# Nanobody variants against a clostridial GCN5-related N-acetyltransferase

An arginine projects from a helix of this GCN5-related N-acetyltransferase from Clostridia, placing a positive charge among isoleucine and leucine side chains. The surrounding site includes a second helical stretch and several acidic loop residues.

Target sequence: MSYIRLAKIEDVAIMSRIHALTWKEAYKGLIPQEYLNGISEDKWIKPFIDALSNKLHEAAIINNGETDAGCVCFGKSRDGEAGYGKIISIYVLPAYWSTRQGYELMNFALNRLKKQNFDYCHLWVLEGNTRALNFYERYGFRSDNKVRIINIVGVNLRELRYSIKL

Starting nanobody: QLQLVESGGGLVQAGGSLRLSCTASGRSYAMGWFRQGPGKEREFVALIQVGSGYTYYADSVKGRFTISRDNAKNTLYLQMNSLKSEDTAVYYCAALVLNRRRNTSYIYWGKGTRVTVSS

Computed backbone of the complex, before any changes:
Amino acid sequence: MSYIRLAKIEDVAIMSRIHALTWKEAYKGLIPQEYLNGISEDKWIKPFIDALSNKLHEAAIINNGETDAGCVCFGKSRDGEAGYGKIISIYVLPAYWSTRQGYELMNFALNRLKKQNFDYCHLWVLEGNTRALNFYERYGFRSDNKVRIINIVGVNLRELRYSIKL
Amino acid sequence: QLQLVESGGGLVQAGGSLRLSCTASGRSYAMGWFRQGPGKEREFVALIQVGSGYTYYADSVKGRFTISRDNAKNTLYLQMNSLKSEDTAVYYCAALVLNRRRNTSYIYWGKGTRVTVSS
Repeated sequence: MSYIRLAKIEDVAIMSRIHALTWKEAYKGLIPQEYLNGISEDKWIKPFIDALSNKLHEAAIINNGETDAGCVCFGKSRDGEAGYGKIISIYVLPAYWSTRQGYELMNFALNRLKKQNFDYCHLWVLEGNTRALNFYERYGFRSDNKVRIINIVGVNLRELRYSIKL
Repeated sequence: QLQLVESGGGLVQAGGSLRLSCTASGRSYAMGWFRQGPGKEREFVALIQVGSGYTYYADSVKGRFTISRDNAKNTLYLQMNSLKSEDTAVYYCAALVLNRRRNTSYIYWGKGTRVTVSS
């Protein structure tokens, strides 16, 4: 039986582990392999402690009855547009891809943002991440024609912005 | 399974200092202090990551409280300076544990130690 809970400080290691394990599979062929191989499971503990203790954003975790299988980080967009929420990250462990757990996490986050009176929500997705793009489009997100460049170990990667009305 | 034993609480005048201690019986990825004042919910005070030593503080205690850990003794400390009446609370030691096999997290709590700040 699946359930979703808001993340607390005690959850930061699980959130970081979900991110690390999922990055290694989700970004194969998109992000340099030596970078992916070097990701430690604790890489995100510090930023998650900072975010939760200072209420910079919220996060939620989906448990599938035995395992914390995925998490979503979300909050007010800091991209400078009033009325926008943001999905900062959403990841489900690879063993649970093609389940409803990603959809349930997105539903939870967007409903919570709507209750906080945001009119829209956007997210950034790596160009070439077809699985994520298909998921966001099927959920109802559409490109809003914004692009940004991120740099990972000297490699420039393009991210595309997608938006949905709440 | 993981046991936490706090000590160091007591009565102190405003402006004074106290040092809390907490000895843990097992491993965790982080340890910290939370507190519960009269009629209030338990709130975060400070946290230290085991290994890296990174520390985090609630805004209300920054600059006055210092969290530290003796790795060899598996003992957590909270040095509380410039105490105020609003610091009156039961202080709980906490240990944050990851179960890698089940991919779940858990927090162990001490029984608490009372701090009373009189003015």

All structures and outcomes below are computed predictions rather than measurements, and real binding may differ. Residues are numbered sequentially along each chain, without an antibody numbering scheme.

In the starting design, which is the first lead, the nanobody's third binding loop (CDR3) lies along target Glu10, Ile14 and Arg17. Its CDR2 region faces target Ile45, Lys46 and Ile49.

## 1. R102L

The CDR3 mutation R102L leaves predicted binding about the same. Arg102 only grazes the target loop from Glu66 to Asp68, whereas leucine rests against Glu66. Contacts with target Ile9 and Asp11 lapse elsewhere, and the starting design remains the current lead.

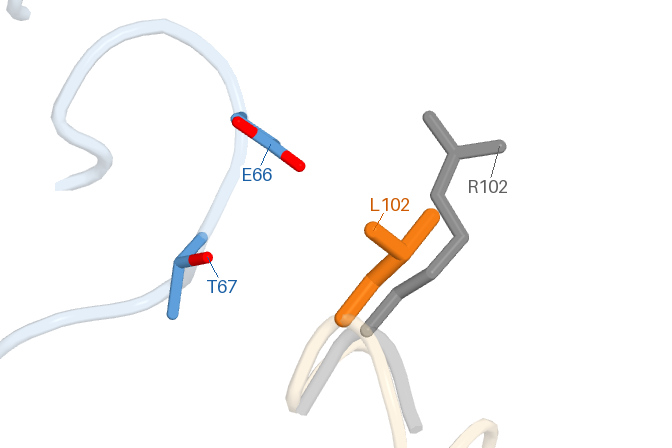
R102L beside target Glu66 and Thr67, with the old side chain gray, the new one orange and target residues blue. Only one of the repeated predictions is pictured each time, with dashes for its possible hydrogen bonds; the text counts only contacts that most of the models share.

## 2. Y56D and N103Y

Together, Y56D and N103Y are predicted to bind far worse. In the lead, Tyr56, just past CDR2, lies against target Lys46 and Ile49, while Asn103 in CDR3 hydrogen-bonds to target Arg17 and the Asp68 backbone. The variant cannot be placed reliably, and either the lost ring at 56 or the added bulk at 103 could be responsible.

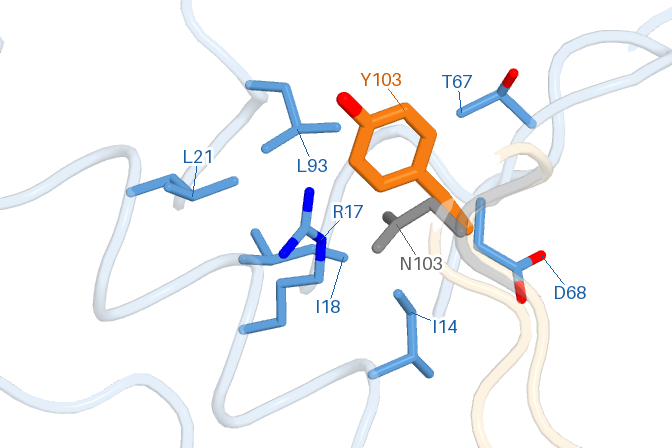
N103Y among target Ile14, Arg17, Asp68 and Leu93.

## 3. R100H and S105Y

With R100H and S105Y, the nanobody is expected to be a much weaker binder. In the lead's CDR3, Arg100 forms a salt bridge with target Glu41, and Ser105 hydrogen-bonds to target Asp11 and the Glu10 backbone. No dependable complex emerges, but a mostly neutral histidine could forfeit the bridge, and tyrosine could crowd the helix.

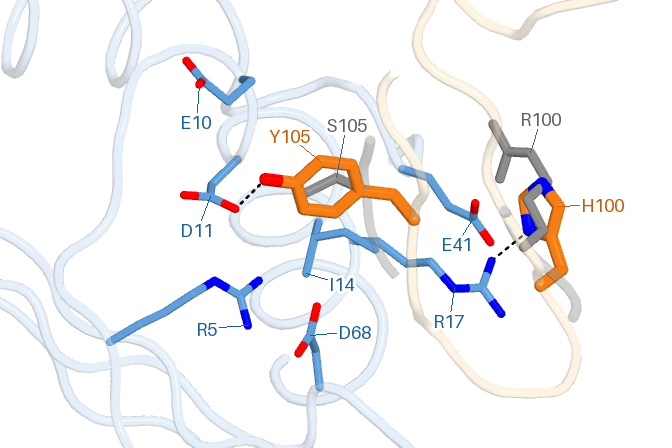
S105Y and R100H with target Glu10, Asp11, Arg17 and Glu41.

## 4. S105T

S105T alone is predicted to bind worse. Threonine keeps a hydroxyl yet loses serine's hydrogen bonds, and it only brushes target Glu10 and Ile14. Its extra methyl group may prevent a close approach to the helix.

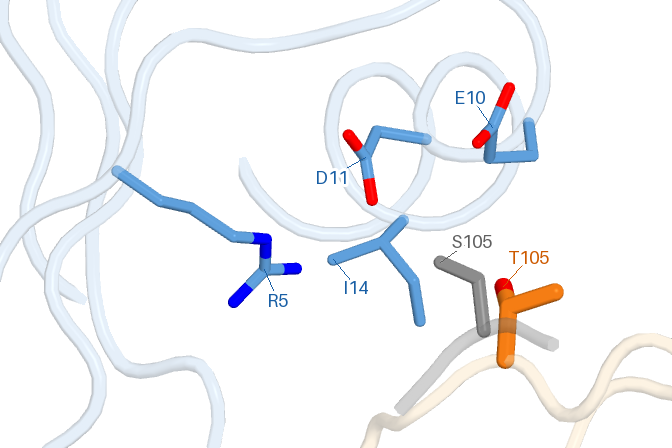
S105T near target Glu10, Asp11 and Ile14.

## 5. Q49L

In CDR2, Q49L makes little difference to predicted binding. Glutamine leans on target Ile45 and leucine on Asp42, so one contact replaces another, while those with target Ile9 and Asp11 drop away. The mutation is not retained at this step.

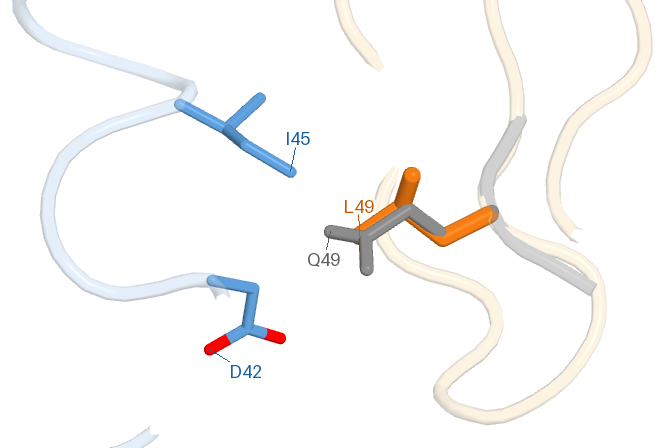
Q49L near target Asp42 and Ile45, with the old binder superimposed on the new pose.

## 6. Y56H and S105K

The variant carrying Y56H and S105K is expected to be a weaker binder. His56 gains hydrogen bonds to target Asp50 and Ser53 but leaves Lys46. Lys105 trades serine's hydrogen bonds for a salt bridge with target Asp11, while approaching the positive Arg5. These new polar contacts apparently fail to repay what is lost.

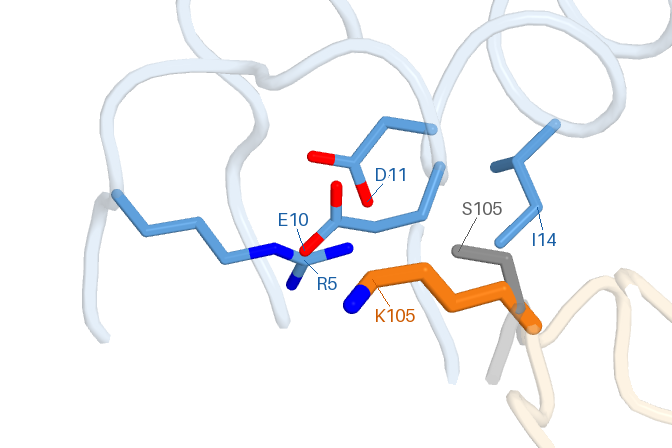
S105K among target Arg5, Glu10, Asp11 and Ile14.

## 7. Y29F and N103W

Predicted binding falls sharply with Y29F and N103W, and the binding orientation becomes uncertain. Phenylalanine lacks the hydroxyl through which Tyr29, in CDR1, bonds to the target backbone at Glu10 and Ala13. Tryptophan may be too large for asparagine's place between target Arg17 and Asp68, although the two effects cannot be separated.

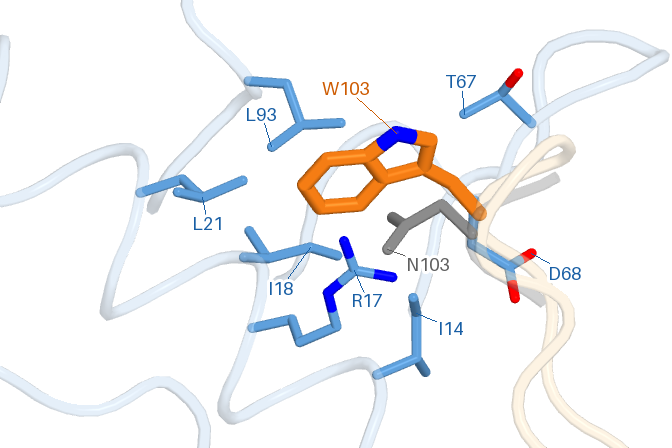
N103W among target Ile14, Arg17, Asp68 and Leu93.

## 8. I107T

I107T, at the end of CDR3, is predicted to bind far better and becomes the current lead. Both side chains touch target Glu10, but the smaller, polar threonine plausibly suits that acidic neighbour better. The wider interface also shifts: binder Phe34 reaches target Glu10, binder Phe44 moves from target Ser53 to Ile49, and binder Gln49 hydrogen-bonds to target Asp42. Binder Leu47 and Leu96 give up some packing.

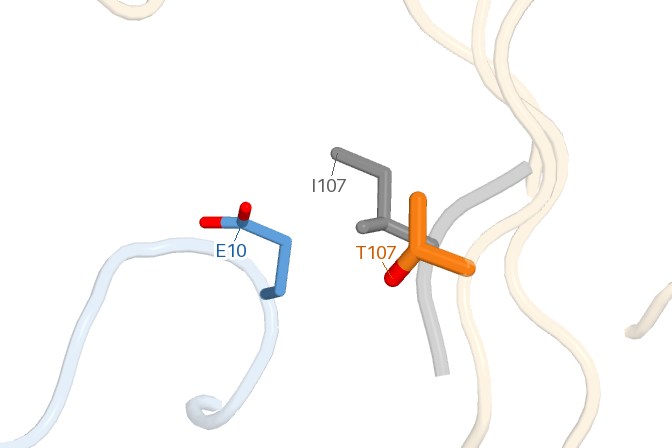
I107T beside target Glu10.

## 9. R100Y and T107N

Adding R100Y and T107N to this lead is expected to give a much weaker binder. Tyr100 rests on target Arg17 but loses the salt bridge to Glu41, while Asn107 still touches target Glu10. The missing charge pair is a likely cause, though asparagine may contribute.

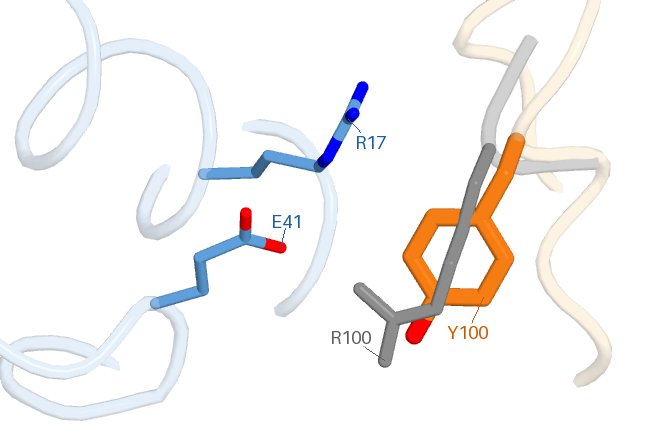
R100Y with target Arg17 and Glu41.

## 10. Y54T

The CDR2 variant Y54T is predicted to bind about as well as the current lead, which stands. Tyr54 merely skims target Asp42 and threonine finds no lasting partner, so the ring seems dispensable.

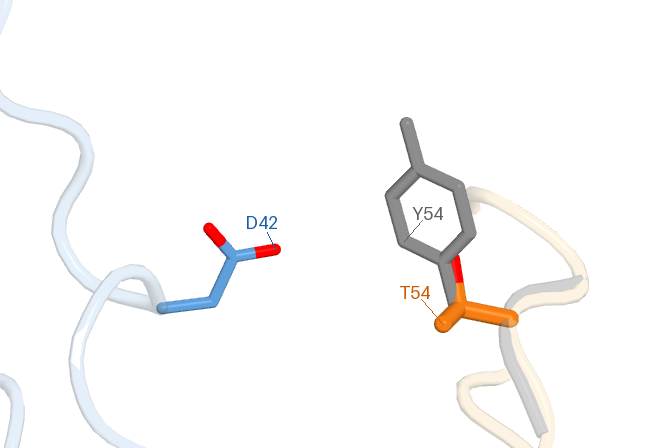
Y54T near target Asp42.

## 11. R102K and N103Q

R102K with N103Q leaves expected binding essentially unchanged and is not carried forward. Lys102 preserves a backbone hydrogen bond to target Thr67. Gln103 keeps the bonds to target Arg17 and Asp68 and also reaches Thr67 and Leu93, suggesting that a slightly longer amide can do the same job.

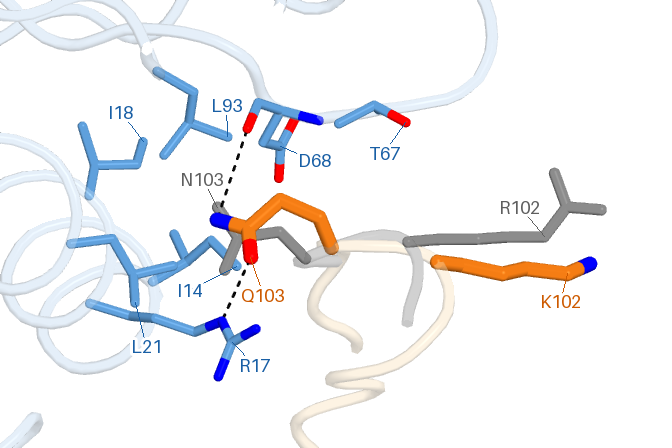
N103Q and R102K with target Arg17, Thr67, Asp68 and Leu93.

## 12. Y54H and Y56L

The combination of Y54H and Y56L is predicted to bind far worse. His54 makes no persistent contact, and Leu56 keeps target Lys46 and Ile49 but loses Ile45, which tyrosine covers in the current lead. Binder Gln49 also loses its bond to target Asp42. Since position 54 tolerates threonine, suspicion falls mainly on position 56.

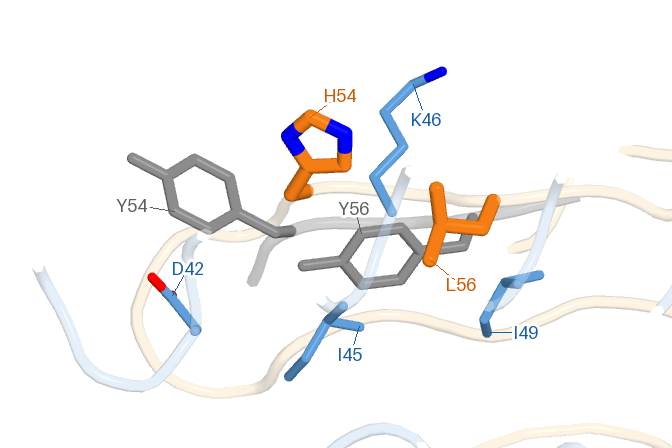
Y56L and Y54H facing target Asp42, Ile45, Lys46 and Ile49.

## 13. Y56I

On its own, Y56I is expected to be a much weaker binder. Tyrosine spans target Ile45, Lys46 and Ile49, whereas isoleucine reaches only Ile49. Hydrophobicity alone seems insufficient, and this helix face probably needs the breadth of the tyrosine ring.

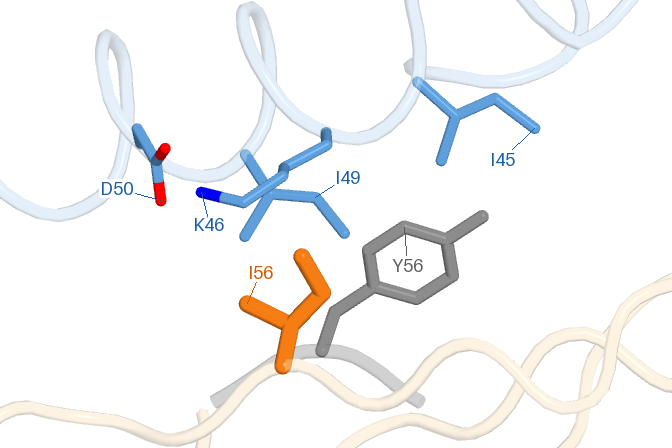
Y56I facing target Ile45, Lys46 and Ile49.

## 14. L96R and S105T

Pairing L96R with S105T makes predicted binding far worse. In the lead, Leu96, at the base of CDR3, lightly touches target Glu10, and Ser105 sits against target Ile14. The variant has no trustworthy placement to explain the loss. S105T is already unfavorable in step 4, and arginine may fit poorly despite the nearby acid.

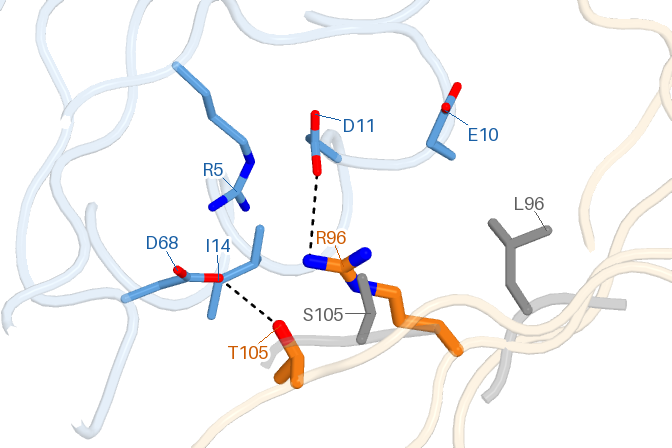
L96R and S105T with target Arg5, Glu10, Asp11 and Ile14.

## 15. Y29D and Q49L

With Y29D and Q49L, the nanobody is expected to be a stronger binder, and both mutations enter the current lead. Asp29 gives up tyrosine's contact with target Ala13, which binder Leu98 now touches. Leu49 exchanges a hydrogen bond to target Asp42 for packing against Asp42 and Ile45. That packing may help, but Q49L is neutral in step 5, so the gain may depend on Asp29 or on the Thr107 background.

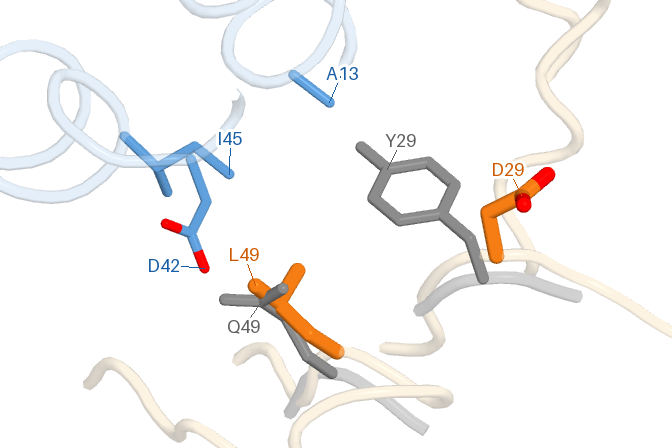
Q49L and Y29D with target Ala13, Asp42 and Ile45.

## 16. R100D

The charge reversal R100D is predicted to bind far worse. Despite their like charges, binder Arg100 lies against target Arg17 and bonds to it through its backbone, while bridging to target Glu41. Aspartate pairs with Arg17 instead, and binder Asn103 loses its hydrogen bond to that residue. Relieving the apparent repulsion thus seems to dismantle a more valuable network.

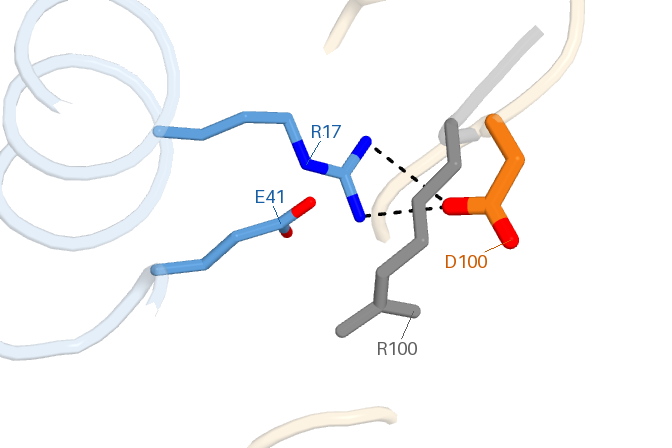
R100D with target Arg17 and Glu41.

## 17. Y54I and L96I

The variant with Y54I and L96I is predicted to bind better and takes over as the current lead. Position 54 still only grazes target Asp42, and position 96 still meets target Glu10, so the direct contacts do not explain the gain. A like-charge approach between binder Lys62 and target Lys46 disappears, which may contribute.

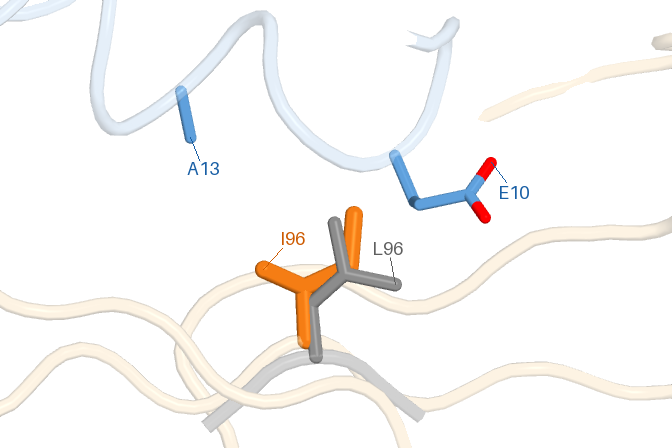
L96I beside target Glu10 and Ala13.

## 18. L47D and S105A

L47D with S105A is expected to yield a much weaker binder. Leu47, at the edge of CDR2, lies loosely by target Val12 and Ile49, while Ser105 contacts target Ile14. No reliable arrangement is found for the variant. A carboxylate in nonpolar surroundings is probably costly, though losing the serine hydroxyl may also matter.

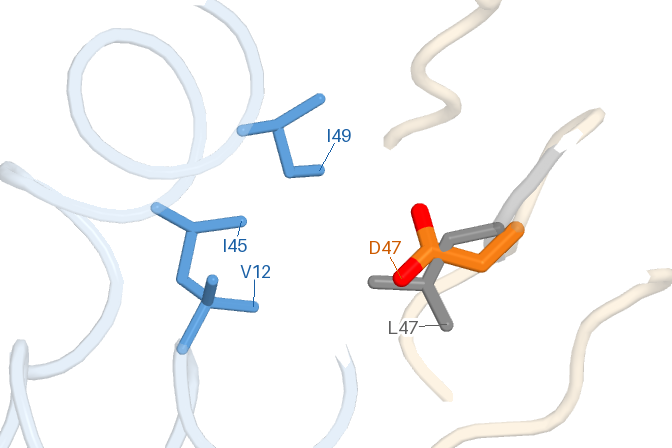
L47D near target Val12, Ile45 and Ile49, with the variant superimposed on the earlier design's pose.

## What the target asks of a binder

The highest-ranked design, from step 17, carries Y29D, Q49L, Y54I, L96I and I107T and is predicted to bind far better than the start.

Final sequence: QLQLVESGGGLVQAGGSLRLSCTASGRSDAMGWFRQGPGKEREFVALILVGSGITYYADSVKGRFTISRDNAKNTLYLQMNSLKSEDTAVYYCAAIVLNRRRNTSYTYWGKGTRVTVSS

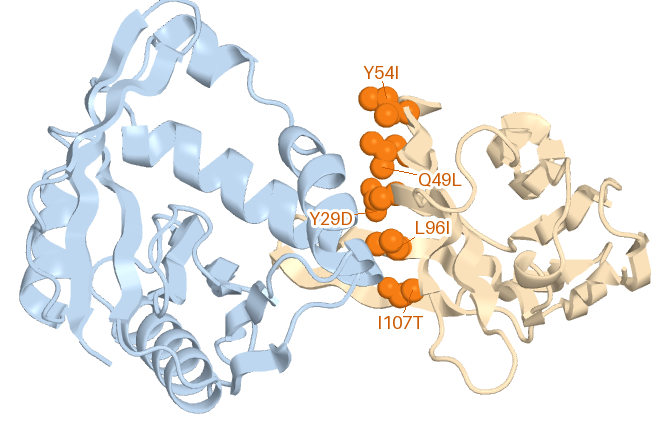
The final complex, with the target pale blue, the binder pale orange and side chains that differ from the start as orange spheres.

Around target Arg17, the predictions favor a polar network: a binder arginine at 100 that reaches target Glu41, and an amide at 103 that links Arg17 to the target's Asp68 backbone. Along target Glu10 and Ile14, they favor small hydroxyl side chains, serine at 105 and threonine at 107, beside the binder's aliphatic Ile96 and Leu98. Over target Ile45 and Ile49, they favor a broad tyrosine at 56, accompanied by binder Phe44 and Leu49.

Binder positions 29, 54 and 102 accept more variety. The predictions argue most directly against an acid at 100, an aliphatic replacement at 56 and added bulk at 105. Large aromatics at 103 and charges at 47 or 96 also look unfavorable, although that evidence comes only from paired mutations.